# Reading a nanobody interface on an archaeal endonuclease

The surface this nanobody covered in the models spanned a few strands, the edge of a helix and neighbouring loops, mixing hydrophobic side chains with charged ones. It belongs to an endonuclease from Thermoplasmata, possibly one domain of the full protein. Every structure and binding verdict here came from computation rather than experiment.

Target: MKGTYILLMFLNLDKSIRIGKLGDMQFRNGWYVYIGSALNSLEGRIKRHLRSEKNHHWHIDFFSDHAKIKNVFFKEGTVKEECNVAHSFLESFDMVPNFGCSDCSCKSHLYVGEKTSFESIIENLQFEEFLQ

Starting nanobody: QVQLVESGGGLVQPRGSLRLSCAASGFTISTAVMSWYRQAPGKEREMVSTISRSGAVINYSDSVKGRFTISRDNAKNTVYLHMNSLKPEDTAVYYCNADTKKYEPWGQGTQVTVSS

The two are predicted to dock like this:
């Protein structure tokens, strides 16, 4: 199953986190949304993010060591939609600059904002919750 | 017409402090990621600090972390760089940059010189 997924995450304390080549970034406590895609398996990719032990390959791997994934959402489709979804969040939410963007022209794939505002846009974009 | 104007540079002794200001006009900084860069003679421009639109995410280069503080005042449409514990290697022209939806304007720069 190909498509786009969203990780709704909570950082419980202000933290300085080394995010690969982006260096040390200071994050305010609060709610974050990560937008990603999977070419082969949405379920496999989502389960990888949910594991506590993994090799650090993507920017999100470094961030998820510190921020807890609270909910996961997905939408089956083409992976080209990932940047369109990211743009929808860019319009309304603050971004973590250059996060997850080495392979695309998007400004960011990680956003910071209010939980209920995130949940509203996720619903409006017709994402389904991934239940474990 | 989008413009950034830096100020507050000057000559300072080692371990001294300066506050740089970057005043924006033609756009509202609340919609932009704001950054400070610097360029020493014969070197490439390097990132000093970046602050997200709300200030929720801040990045500092390793060379200034712990000594410099970026802040924004959206009501004054201005971003600041508070520089403490200055060293001769901080000598450079400091540039303000904004990343908006439409533009990536740069200021003309302000010279900071830390005497050796």

Numbering runs sequentially along each chain, without an antibody numbering scheme. At each step, a script made swaps in the incumbent, the best nanobody so far.

## 1. p.Ser52Met and p.Lys101His

Once p.Ser52Met and p.Lys101His were made, the predicted interaction was severely undermined. In the incumbent, CDR2's Ser52 hydrogen-bonded to target Asp94, and CDR3's Lys101 formed a salt bridge with target Glu91. Methionine lacks the hydroxyl and histidine is usually uncharged, but the variant had no reliable pose to show which mattered.

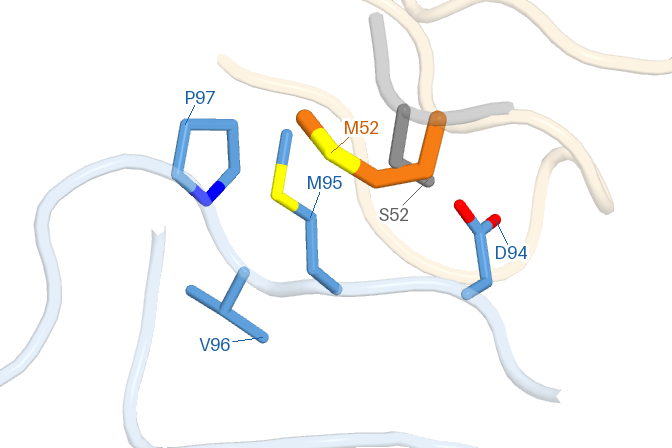
The p.Ser52Met site beside target Asp94, Met95, Val96 and Pro97, with the old side chain gray, the new one orange and target residues blue. Here and below, any dashes link polar atoms that lie close in one sampled model; the text follows the consensus of the predictions, so the two can differ.

## 2. p.Arg53Phe and p.Ala56Glu

In this binder, p.Arg53Phe with p.Ala56Glu sharply reduced predicted binding. Both sit in CDR2, where Arg53 had hydrogen-bonded to the backbone of target Leu90 and Phe93, and Ala56 had rested against target Arg28 and Val112. Phenylalanine's ring cannot donate those bonds, and glutamate may have crowded its site. The model could not place this variant with confidence.

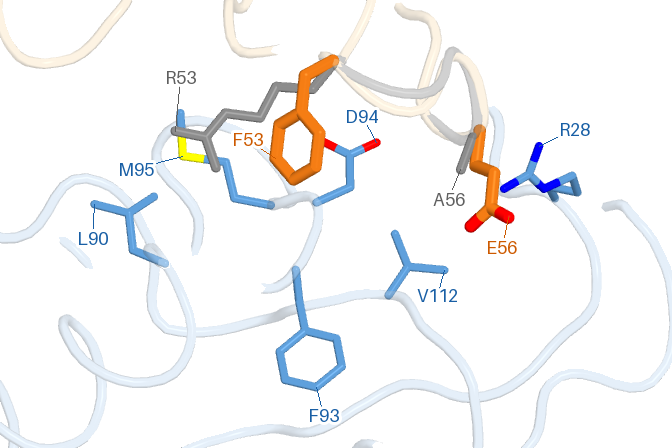
Swaps p.Arg53Phe and p.Ala56Glu, overlaid on the incumbent's pose, near target Arg28, Leu90, Phe93 and Val112.

## 3. p.Ser52His and p.Arg53Asn

The predicted outcome of p.Ser52His and p.Arg53Asn was a heavy loss, with no trustworthy pose. Both replacements can hydrogen-bond, so geometry was a plausible culprit: histidine is bulkier than the serine beside target Asp94, and asparagine lacks arginine's reach toward the target backbone.

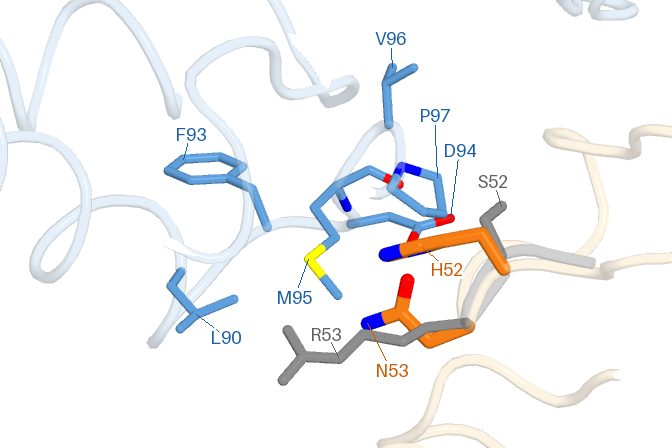
Swaps p.Ser52His and p.Arg53Asn, overlaid on the incumbent's pose, near target Leu90, Phe93 and Asp94.

## 4. p.Val33Ala and p.Ile58Tyr

Honestly, the mutant with p.Val33Ala and p.Ile58Tyr looked like a big step backward in the predictions. CDR1's Val33 had leaned on target Met95 and Pro97, which alanine would cover less well. CDR2's Ile58 had bonded backbone to backbone with target Gln26, something tyrosine could also do in principle. Without a dependable pose, the cause stayed open.

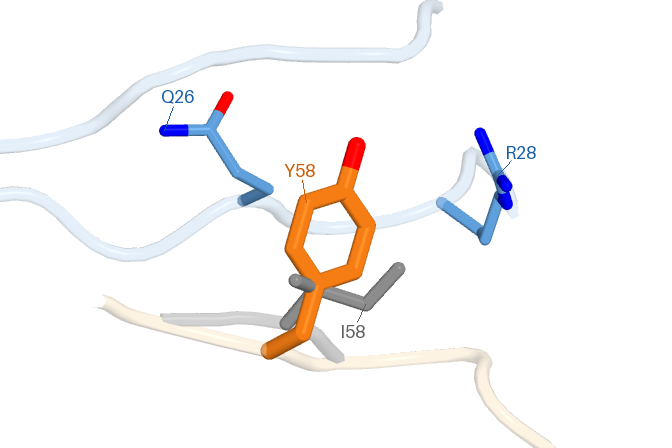
The p.Ile58Tyr site with target Gln26 and Arg28.

## 5. p.Lys101Leu and p.Glu104Ser

With p.Lys101Leu and p.Glu104Ser in CDR3, the predicted interaction was strengthened. Position 101 traded its salt bridge with target Glu91 for hydrophobic contact with target Leu90, while position 104 made no lasting contact before or after. Pairing leucines may have been worth more than an exposed charge pair, though neither swap was tested alone. Both entered the incumbent.

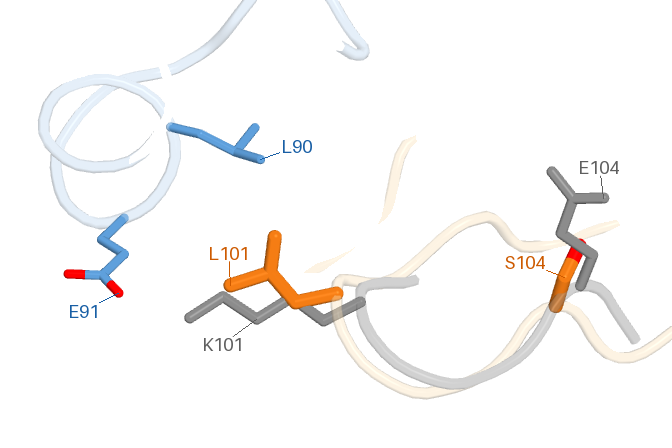
Swaps p.Lys101Leu and p.Glu104Ser, with target Leu90 and Glu91.

## 6. p.Val57Phe

Introducing p.Val57Phe in CDR2 greatly reduced predicted binding. Valine had nestled against target Phe27 and Val96, and the ring also reached Met25 and Pro97. Binder Arg53 and Ser54 gained contacts with target Asp94 and Arg28, respectively, but binder Asn59 lost its hydrogen bond to the backbone of target Leu22. The extra bulk perhaps shifted the loop out of its best fit.

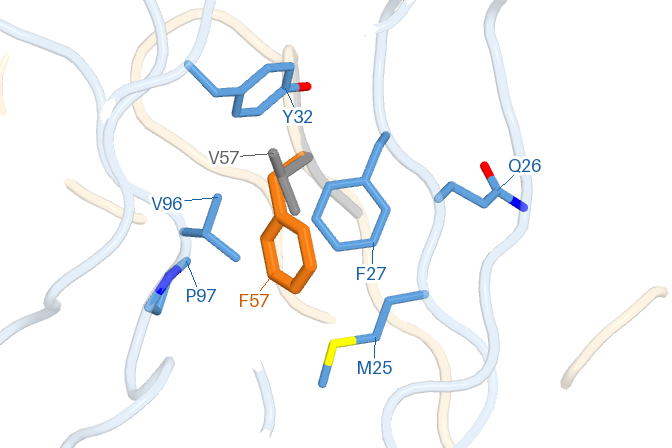
The p.Val57Phe site among target Met25, Phe27, Val96 and Pro97.

## 7. p.Ser54Thr

For predicted engagement of the target, p.Ser54Thr was an improvement. Threonine kept this CDR2 position's backbone and side-chain hydrogen bonds to target Asp94, and binder Arg53 now settled against that aspartate too. The added methyl group may have steadied the loop while sparing the hydroxyl. This swap was carried forward.

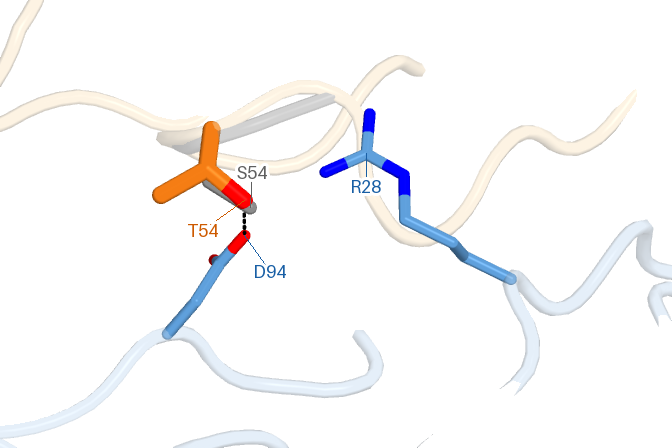
The p.Ser54Thr site with target Arg28 and Asp94.

## 8. p.Ser52Tyr and p.Asp99Arg

The mutant carrying p.Ser52Tyr and p.Asp99Arg looked far worse in the predictions and yielded no credible pose. Tyrosine put a large ring where serine had bonded to target Asp94. In CDR3, arginine reversed the charge that had formed a salt bridge with target Lys107. Crowding, repulsion or both could have been responsible.

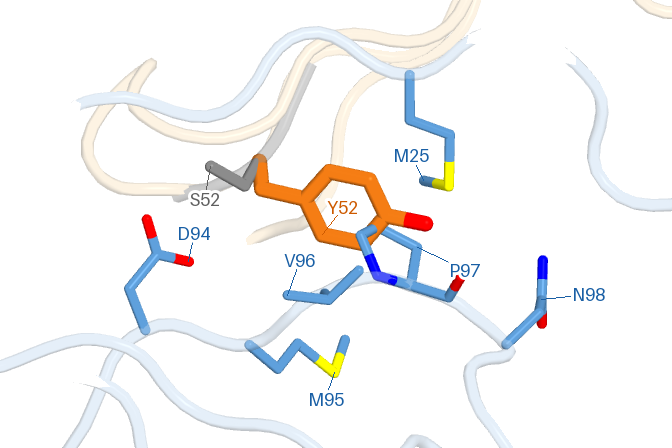
The p.Ser52Tyr swap, overlaid on the incumbent's pose, near target Asp94, Met95, Val96 and Pro97.

## 9. p.Arg53Tyr and p.Ala56Trp

After p.Arg53Tyr and p.Ala56Trp, the modelled interaction was badly undermined, and the binder's placement became uncertain. Tyrosine probably could not reproduce arginine's bonds to the backbone of target Leu90 and Phe93. Tryptophan, meanwhile, needed much more room than alanine beside target Arg28 and Val112.

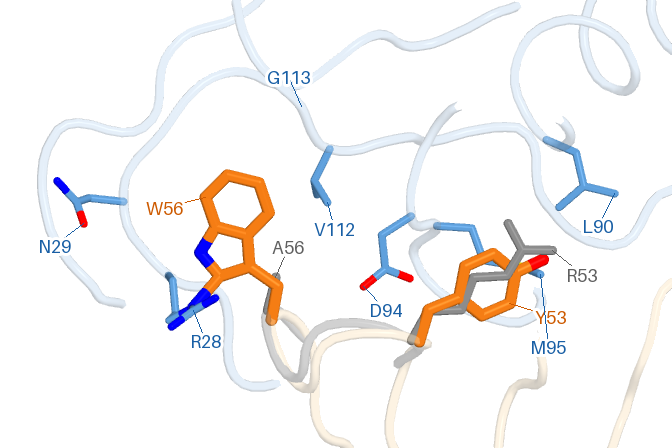
Swaps p.Arg53Tyr and p.Ala56Trp near target Arg28, Leu90, Asp94 and Val112.

## 10. p.Ala56Tyr

On its own, p.Ala56Tyr cut predicted binding steeply. Tyrosine retained alanine's backbone bond with target Arg28 and its contact with Arg28 and Val112, though binder Gly55 lost a backbone hydrogen bond to Arg28. So small a change hardly explained the drop. Still, the result fitted a preference for a small residue here, as did the glutamate and tryptophan variants.

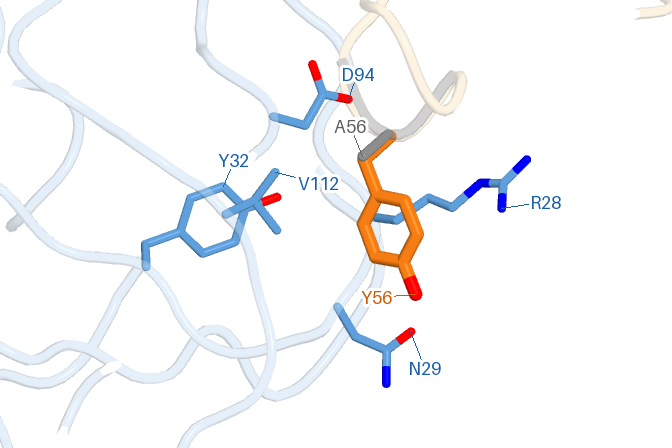
The p.Ala56Tyr site near target Arg28, Tyr32 and Val112.

## 11. p.Ile29Leu and p.Asn59Leu

The computed outcome of p.Ile29Leu and p.Asn59Leu was an improvement. CDR1's position 29 had no persistent target contact in either form. In CDR2, Asn59 had bonded to the backbone of target Leu22 and rested on Met25, whereas leucine only grazed the target from Leu22 to Met25. These contacts did not explain the gain. Both swaps joined the incumbent.

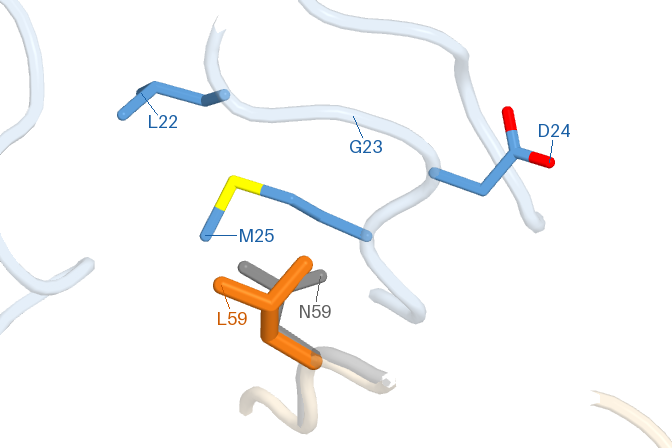
The p.Asn59Leu site beside target Leu22, Gly23, Asp24 and Met25.

## 12. p.Val33Thr

In the predictions, the p.Val33Thr mutant looked like a wash. Threonine, similar in shape but more polar, merely brushed target Met95 and Pro97, where valine had sat firmly. Binder Gly55 again lost its bond to target Arg28, suggesting that this bond was dispensable. The incumbent kept valine.

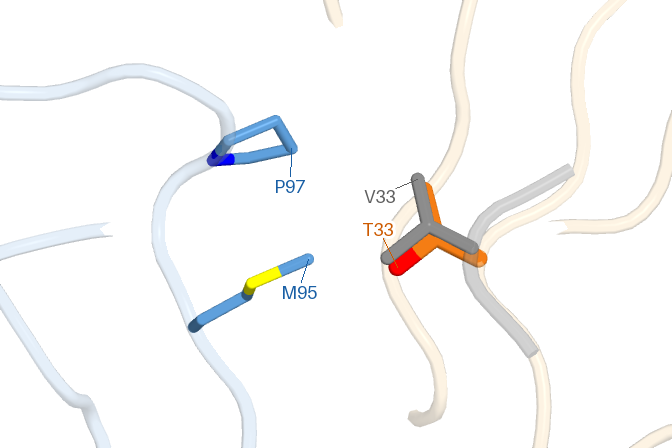
The p.Val33Thr site with target Met95 and Pro97.

## 13. p.Leu59Asp

Once p.Leu59Asp was made, the predicted interaction was much weaker. Aspartate sat more closely against target Met25 than leucine had, but binder Asp62 lost its salt bridge with target Arg18, and binder Lys65 no longer lay near that arginine. A negative charge near target Asp24 may have pushed this framework edge away, a problem neither asparagine nor leucine would pose.

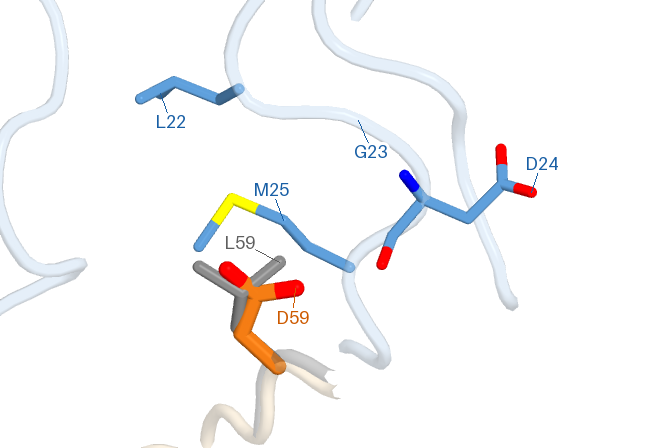
The p.Leu59Asp site beside target Leu22, Gly23, Asp24 and Met25.

## 14. p.Asp99Thr

In this binder, p.Asp99Thr reduced predicted binding. Threonine still touched target Lys107 but could not form aspartate's salt bridge. Along with the earlier arginine variant, this suggested that the negative charge itself was useful.

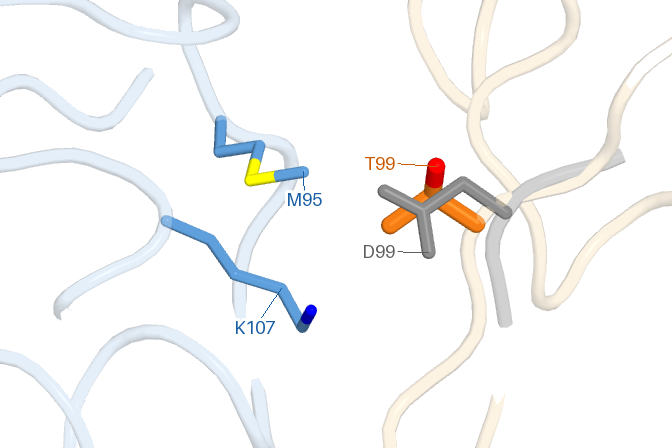
The p.Asp99Thr site with target Met95 and Lys107.

## 15. p.Thr50Ser and p.Val57His

The result of p.Thr50Ser and p.Val57His was a large predicted loss, leaving no convincing pose. In the incumbent's CDR2, Thr50 lay against target Pro97, and Val57 against target Phe27, Val96 and Pro97. Serine removed a methyl group and histidine brought a polar ring, so either could have spoiled this hydrophobic patch.

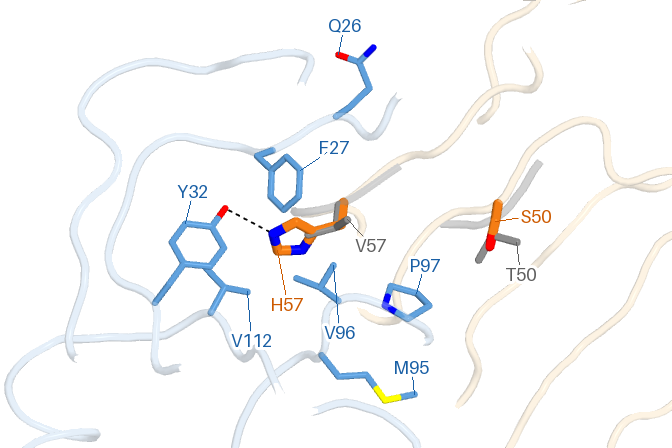
Swaps p.Thr50Ser and p.Val57His near target Phe27, Val96 and Pro97.

## 16. p.Val33Pro and p.Arg53Lys

Honestly, the mutant with p.Val33Pro and p.Arg53Lys looked like a step backward in the predictions. Lysine preserved arginine's contacts with target Leu90, Phe93 and Asp94, while proline stayed on target Met95 but lost Pro97. Proline may have distorted CDR1, or lysine may have bonded less well; the pair could not separate these explanations.

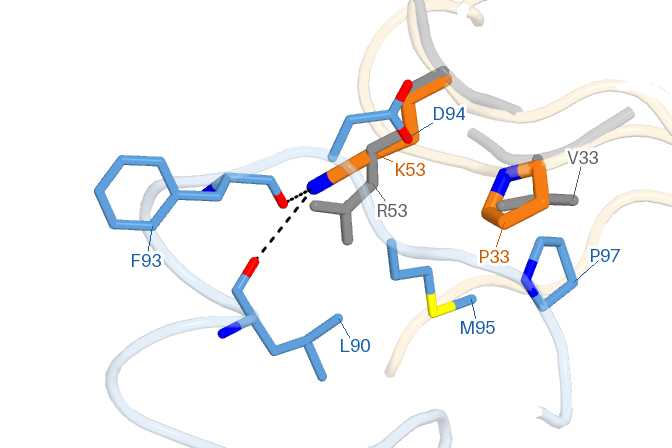
Swaps p.Val33Pro and p.Arg53Lys near target Leu90, Phe93, Asp94, Met95 and Pro97.

## What this target wants

The best design came from step 11 and carried p.Ile29Leu, p.Ser54Thr, p.Asn59Leu, p.Lys101Leu and p.Glu104Ser. Its interface was confidently modelled, and its predicted binding was far better than the starting nanobody's.

Final nanobody: QVQLVESGGGLVQPRGSLRLSCAASGFTLSTAVMSWYRQAPGKEREMVSTISRTGAVILYSDSVKGRFTISRDNAKNTVYLHMNSLKPEDTAVYYCNADTLKYSPWGQGTQVTVSS

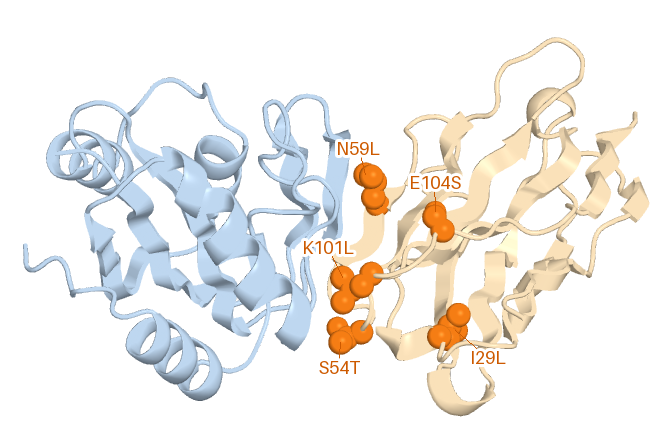
The final complex, with the target pale blue, the binder pale orange and side chains that differ from the start as orange spheres.

The predictions favored a compact CDR2 carrying most of the interface. That meant small hydroxyl residues, Ser52 and Thr54, at target Asp94, and a long hydrogen-bond donor, Arg53, reaching the backbone of target Leu90 and Phe93. Binder Ala56 and Ile58 paired backbones with target Arg28 and Gln26, while Val33, Thr50 and Val57 covered the target's hydrophobic patch around Pro97.

At the edges, the favored design set Leu101 against target Leu90 and Asp99 against target Lys107. Its framework Asp62 and Lys65, never varied, paired with target Arg18 and Asp24.

The clearest things to avoid, by these predictions, were aromatic bulk at binder positions 56 and 57, aspartate at 59 and losing the negative charge at 99. Enlarging Ser52 or replacing Arg53 also looked risky, although those swaps were only tested in pairs.